# Nanobody replacements against a bacterial peptidase A2 domain-containing protein

Target, a bacterial peptidase A2 domain-containing protein (possibly a single domain of it): MRDLAQFLHSHGYHEIQLTRSVVGHFHTRGTLNDREVEVLVDTGASCTCVAMSLVSELGLEHKEHEVSAGWAGGYLDQLVVEGANLRLGTFVPHPVSMAGLDFDQINAPLVAQGSAPVDIILGADVFDAHAAIIDCSAQCLFLR

Starting nanobody: EVQLVESGGGLVQAGGSLRLSCVASGITRGMSINAWYRQPPGNERDWVATIFSQLTNSADSVKGRFTVSRDNAKNTLYLQMNSLEPEDTATYYCWDFMRMIWGQGTLVTVSS

Structure prediction before any mutation:
Amino acid sequence: MRDLAQFLHSHGYHEIQLTRSVVGHFHTRGTLNDREVEVLVDTGASCTCVAMSLVSELGLEHKEHEVSAGWAGGYLDQLVVEGANLRLGTFVPHPVSMAGLDFDQINAPLVAQGSAPVDIILGADVFDAHAAIIDCSAQCLFLR
Amino acid sequence: EVQLVESGGGLVQAGGSLRLSCVASGITRGMSINAWYRQPPGNERDWVATIFSQLTNSADSVKGRFTVSRDNAKNTLYLQMNSLEPEDTATYYCWDFMRMIWGQGTLVTVSS
Repeated sequence: MRDLAQFLHSHGYHEIQLTRSVVGHFHTRGTLNDREVEVLVDTGASCTCVAMSLVSELGLEHKEHEVSAGWAGGYLDQLVVEGANLRLGTFVPHPVSMAGLDFDQINAPLVAQGSAPVDIILGADVFDAHAAIIDCSAQCLFLR
Repeated sequence: EVQLVESGGGLVQAGGSLRLSCVASGITRGMSINAWYRQPPGNERDWVATIFSQLTNSADSVKGRFTVSRDNAKNTLYLQMNSLEPEDTATYYCWDFMRMIWGQGTLVTVSS
């Protein structure tokens, strides 16, 4: 509670307020290269991802990445975005490579429910690097 | 290493039903965003349905006939296919969006 937050702040943690989406996921607002973004906080994601449409919109520097898994000759084209400046409230994570993926199939049902489309999925790479703590009852994410 | 394995495909008469399963192994953090795609013979891979938590979305061509679901305790994705048509003949693949991996596919053949 308030005592936990004070303790974590004294140990270098930044507090990031979360909201719950219509399906119970934690979201927050942030910026990517000063463009306001909707960030999904997903502990099930192994890496941080960015919507391909946002990569194009912002002209983000990227490299092509070929992914093949589970069967020969099958893959989904993706981009690896580097050097983009992510901010979460007052917290600036260490530089992280983000996988550029097509979010249309994720965002269509969210928008249909009245939610903003997700621009970024924050994943385990950031959580592990910054000793993440999620207080589900207080609806906040702590990163240091 | 995470692997996805589909099963449940086979030969079925038009109007019939099948339920496909996709079991994820090697998962340490659970499944998050998953989808079914299909590749008709000689054609490109087409999106079928996506599940994201409790939300689902399906291609117009299968809406009302196919239902995607997931059992998180079993790390298993399902596709319930009803009112099958010959046009549904394809190899069906499951996809894990966050891990960017495909399964090996399971063939569904719908005879007229």

All structures here were predicted, and every verdict on binding was computed from those models rather than measured.

## Mutant 1: F97I

F97I exchanged an aromatic ring in the binder's CDR3 for a branched aliphatic chain. The starting nanobody could not be placed reliably on the target, so F97 had no assignable contacts. The mutant ranked about the same. Its placement was also uncertain, and the starting design remained the parent sequence.

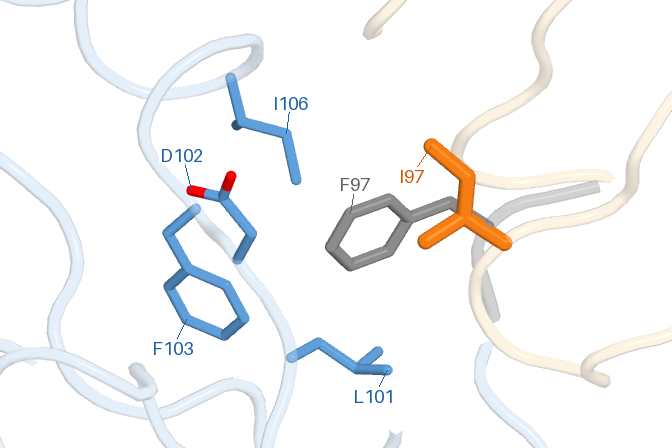
F97I near target L101, D102, F103 and I106, with the old side chain in gray, the new one in orange and target residues in blue. Each close-up shows one of several predicted models, with close polar atoms joined by dashes; the text follows the consensus of the predictions, so the two can differ.

## Mutant 2: I33V/S53L/N57T

I33V shortened a CDR1 side chain, while S53L and N57T made CDR2 more hydrophobic. None of the old residues had a defined partner. Predicted affinity hardly moved. The model still offered no dependable binding mode, and the replacements were dropped.

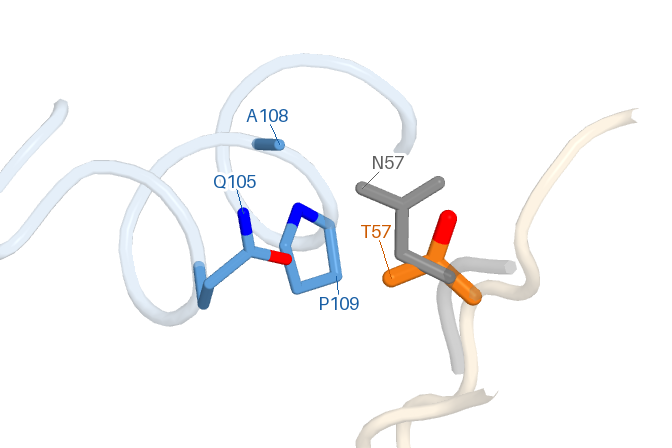
N57T beside target Q105, A108 and P109.

## Mutant 3: L55V

Binder L55 in CDR2, whose contacts were likewise unknown, became the smaller valine. The replacement was predicted to be harmless but brought no gain. The complex stayed unresolved, and the parent sequence kept its leucine.

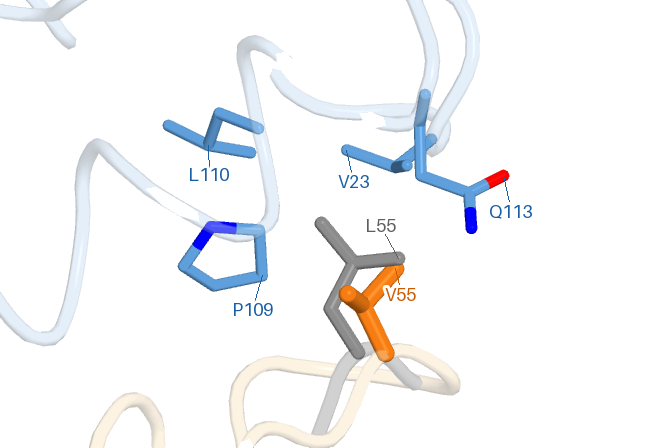
L55V with target V23, P109, L110 and Q113.

## Mutant 4: F52I/L55A

This pair reduced two hydrophobic CDR2 side chains, neither with an established place on the target. The mutant came out level with the parent sequence in the prediction. Removing this bulk produced no reliable pose, and the pair was set aside.

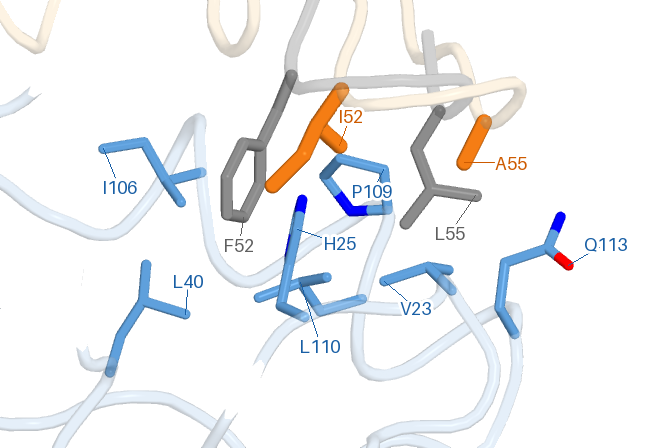
F52I/L55A among target V23, H25, I106, P109, L110 and Q113.

## Mutant 5: I33V

I33V alone took a methyl group from a CDR1 residue with no trustworthy contacts. The ranking was essentially unchanged. This time V33 could be located, resting against target I106, but the contact came with no advantage and the replacement was not kept.

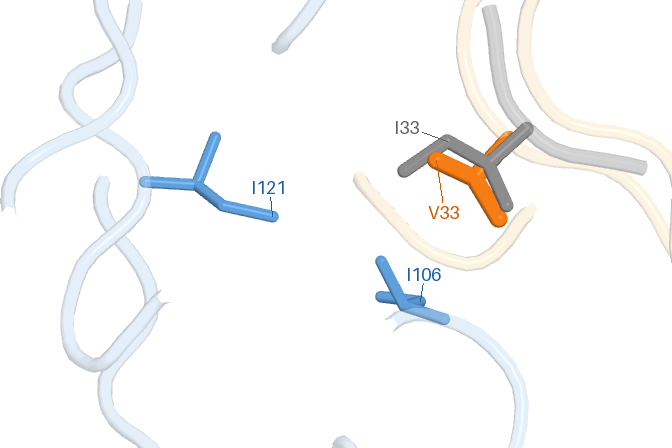
I33V near target I106 and I121.

## Mutant 6: R29D/G30P/F52I

In CDR1, R29D reversed a charge and G30P restricted a flexible backbone; in CDR2, F52I removed a ring. The old residues had no settled partners. The mutant was a better predicted binder and became the parent sequence.

Binder I52 lay against I106 and L110 on a target helix, a hydrophobic surface suited to an aliphatic chain. Binder D29 only grazed target T43 and G44, and P30 made no consistent contact. A better fit at position 52 and a stiffer CDR1 may both have contributed. No single replacement could be credited, especially as F52I had brought no gain alongside L55A.

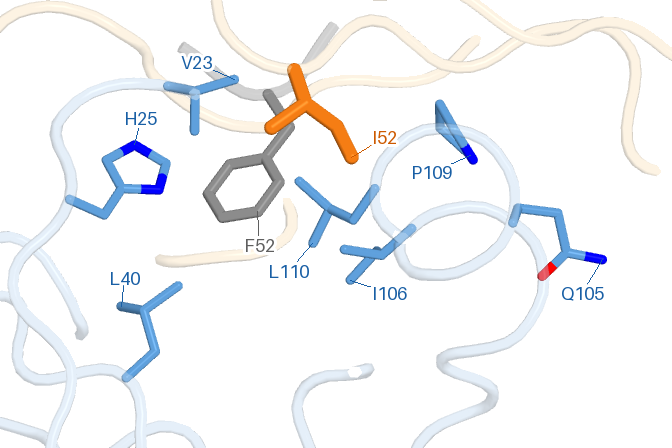
F52I among target V23, H25, I106, P109 and L110.

## Mutant 7: I52L

I52L moved the branch point of the CDR2 side chain that touched target I106 and L110. Predicted affinity fell. The nanobody also lost its well-defined placement. Since the two residues match in size and are both hydrophobic, the shape of isoleucine probably mattered, and I52 stayed.

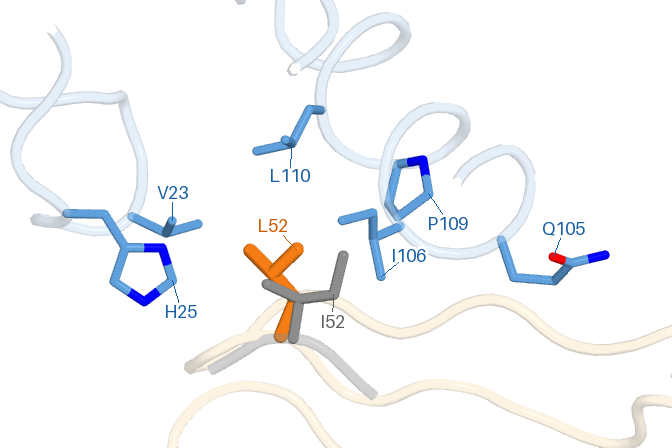
I52L with target V23, H25, I106, P109 and L110.

## Mutant 8: L55A/M100L

Both replacements altered hydrophobic contacts: L55 in CDR2 had met target V23, P109, L110 and Q113, and M100 in CDR3 had met target C47, A99 and L101. The mutant ranked worse and was discarded.

A55 no longer reached target V23 or L110, and L100 lost target A99. Binder T50 and I52 picked up target P109, and binder M98 gained a backbone hydrogen bond to target S46, without making up the difference. Lost hydrophobic packing was the likely cause, though the two replacements could not be separated.

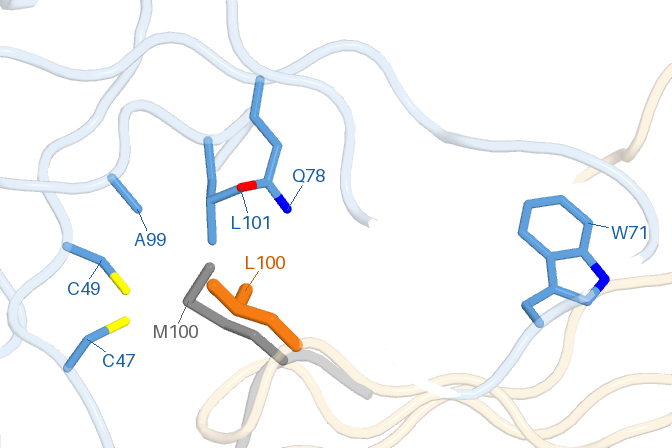
M100L near target C47, C49, A99 and L101.

## Mutant 9: S53K

S53K put a long, positively charged chain in place of a CDR2 serine that sat against target V23. This mutant came out behind in the prediction. K53 kept that contact and added a hydrogen bond to the V23 backbone, so the contacts did not explain the loss. The parent sequence was unchanged.

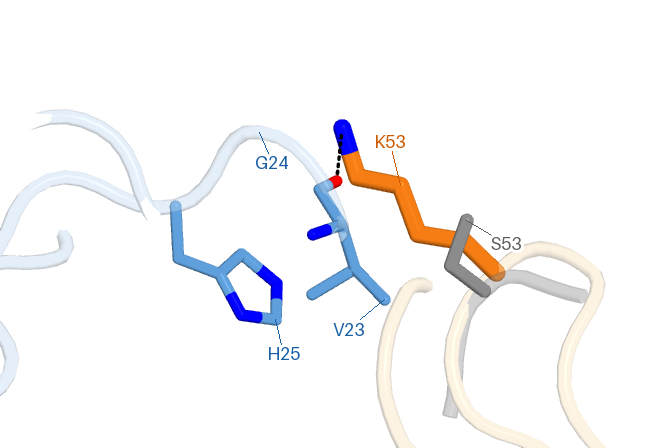
S53K beside target V23, G24 and H25.

## Mutant 10: T50Y/F97Y

Tyrosines replaced T50 in CDR2, which touched target Q105, and F97 in CDR3, which touched target I106. Predicted affinity fell sharply, and the pair was rejected. No credible pose remained. Crowding against the target helix was a plausible cause, particularly given the large increase in size at position 50, but this mutant could not assign the blame.

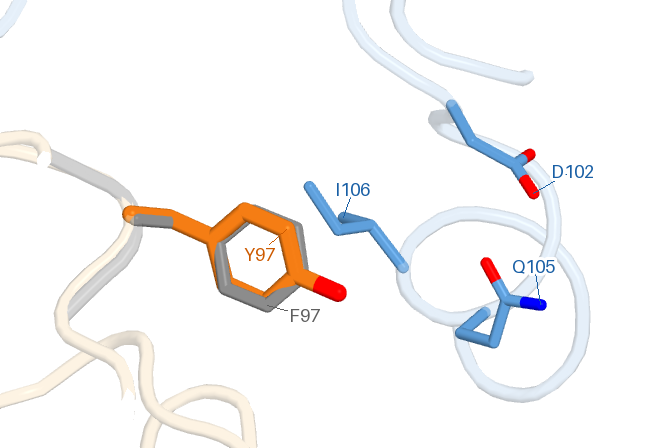
F97Y near target D102, Q105 and I106, with the mutant laid onto the earlier design's pose.

## Mutant 11: M100I

The flexible CDR3 methionine lying on target C47, A99 and L101 became isoleucine. The replacement was predicted to be helpful and entered the parent sequence.

I100 held on to target C47 and L101 and traded A99 for C49. Elsewhere, binder D29 gained hydrogen bonds to target T43 and the backbone of G44. A stiffer, beta-branched chain may have fitted this hydrophobic patch more snugly and settled CDR1 as well.

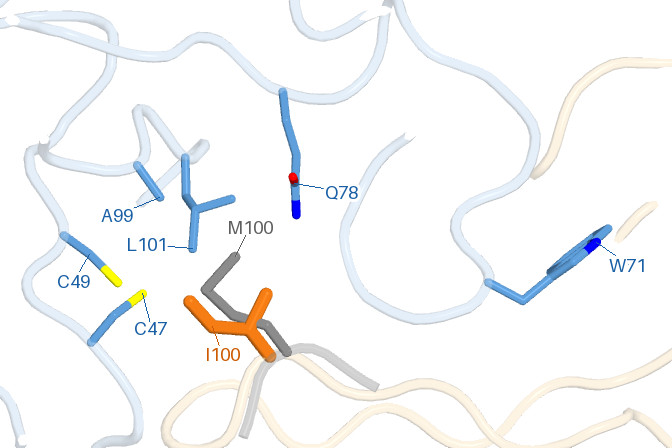
M100I near target C47, C49, A99 and L101.

## Mutant 12: F97Y

F97Y alone added a hydroxyl to the CDR3 ring, which in the current parent sequence contacted target L101, D102, F103, I106 and I121. The mutant ranked better and was carried forward.

Y97 retained only target I106, so added packing could not account for the gain. The hydroxyl may have suited a partly exposed position. The result also pointed to T50Y as the likely problem in mutant 10, although the parent sequence had since acquired M100I.

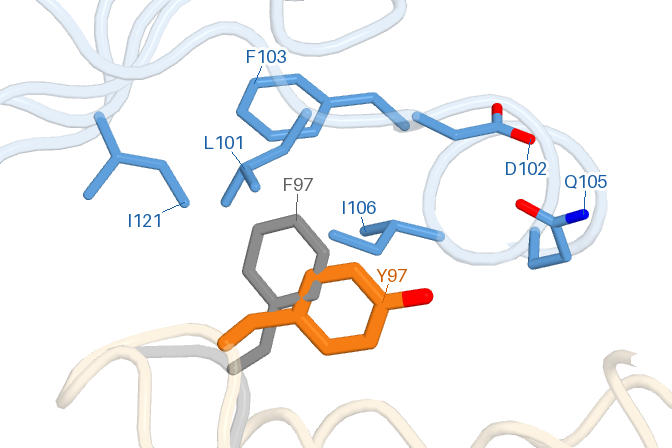
F97Y among target L101, D102, F103, I106 and I121.

## Mutant 13: S32T/N57T

Threonines replaced S32 in CDR1, hydrogen-bonded to target H25, and N57 in CDR2, which rested on target P109. Predicted affinity held about steady, and neither was adopted. Each threonine reproduced the old contact, as might be expected of another small polar residue. Binder T50 lost touch with target Q105, and binder I100 with target C47, at no evident net cost.

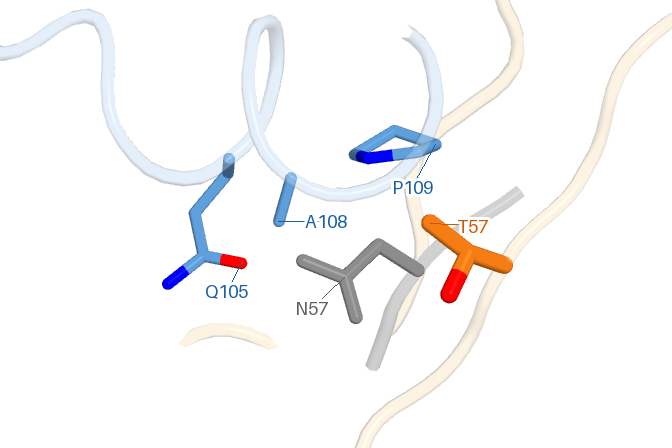
N57T with target Q105, A108 and P109.

## Mutant 14: S32Y/N57H/Y97I

This mutant introduced rings into CDR1 and CDR2 and removed one from CDR3. Binder S32 had hydrogen-bonded to target H25, while N57 and Y97 had touched target P109 and I106, respectively. It was a far poorer predicted binder and was dropped.

The local contacts survived: Y32 bonded to target H25 and pressed on H25 and D42, H57 met target A108 and P109, and I97 met target I106. However, binder I33, T50 and S53 lost target H25, Q105 and V23, respectively. The new rings may have held their neighbors off the surface, though losing the tyrosine could also have mattered.

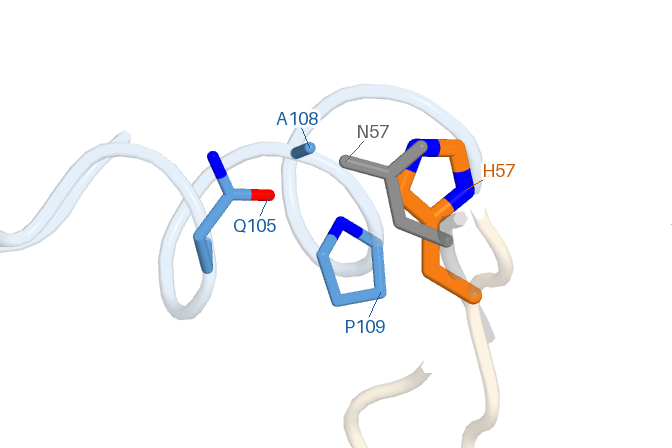
N57H beside target Q105, A108 and P109.

## Mutant 15: M98L

Leucine replaced M98 in CDR3, which lay against target D42, A45 and I121 and shared a backbone-to-backbone hydrogen bond with target S46. Predicted affinity rose, and M98L joined the parent sequence. L98 made the same contacts, leaving the gain without a visible cause. Leucine may have filled the space while giving up less flexibility on binding.

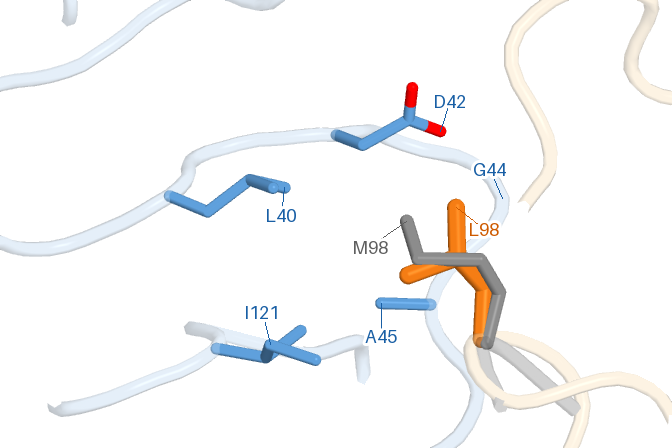
M98L among target L40, D42, G44, A45 and I121.

## Mutant 16: Y97D

Y97D substituted a short, negatively charged chain for the CDR3 ring resting on target I106. The replacement was predicted to be very harmful, so Y97 stayed.

The nanobody shifted on the target, with D97 touching target L101 and hydrogen-bonding to the backbone of D102. Binder M31, S53 and Q54 found new partners in target A45, D42 and H25, respectively, and binder D29 moved away from the like-charged D42. Binder I33, however, lost target H25 and I106. A carboxylate was probably costly beside this hydrophobic surface, and the new contacts apparently could not compensate.

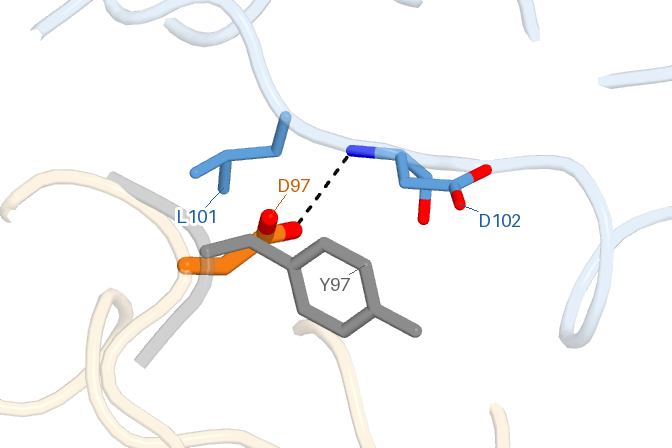
Y97D near target L101 and D102, with the old binder laid onto the new pose.

## Mutant 17: T50S/S53G

Two CDR2 residues were trimmed: T50, which touched target Q105, and S53, which touched target V23. The mutant came out ahead in the prediction, and both replacements were kept.

S50 only brushed target Q105 and I106, and G53 scarcely reached target V23, but binder N57 gained a hydrogen bond to the backbone of target Q105. Less bulk may have let CDR2 settle more favorably on the helix, consistent with the poorer mutants containing T50Y or S53K. Neither replacement was tested alone.

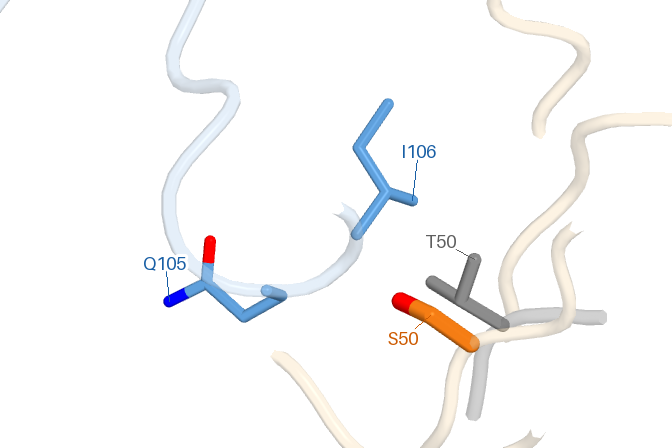
T50S beside target Q105 and I106.

## Final design: R29D/G30P/T50S/F52I/S53G/F97Y/M98L/M100I

Mutant 17 was the best design overall, ranking far better than the start, with a confidently predicted interface.

Final sequence: EVQLVESGGGLVQAGGSLRLSCVASGITDPMSINAWYRQPPGNERDWVASIIGQLTNSADSVKGRFTVSRDNAKNTLYLQMNSLEPEDTATYYCWDYLRIIWGQGTLVTVSS

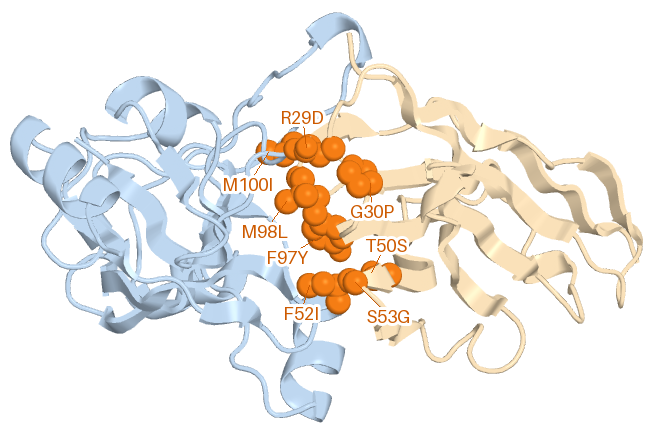
The whole final complex, with the target in pale blue, the binder in pale orange and side chains that differ from the start as orange spheres.

## What the predictions favored

The predictions favored hydrophobic side chains of particular shapes on two target surfaces. The first comprised the helix bearing I106, P109 and L110, together with nearby V23 and H25. Binder I33, I52, L55 and Y97 covered it, with isoleucine preferred to leucine at 52 and tyrosine to phenylalanine at 97. Binder N57 and framework W47 engaged target Q105.

The second surface met CDR3. Binder L98 lay on target D42, A45 and I121, and binder I100 on target C47, C49, L76 and L101; each was preferred to methionine. Binder L98 and R99 hydrogen-bonded to the target backbone at S46 and G44, and framework W102 touched target Y75. Binder D29 sat close to the like-charged target D42 and was never shown to help on its own.

Around these contacts, the predictions favored small binder residues, serine at 50 together with glycine at 53, and tolerated threonine at 32 and 57. They argued against lysine at 53 and strongly against aspartate at 97. Combined replacements suggested, less firmly, avoiding rings at 32, 50 and 57 and alanine at 55.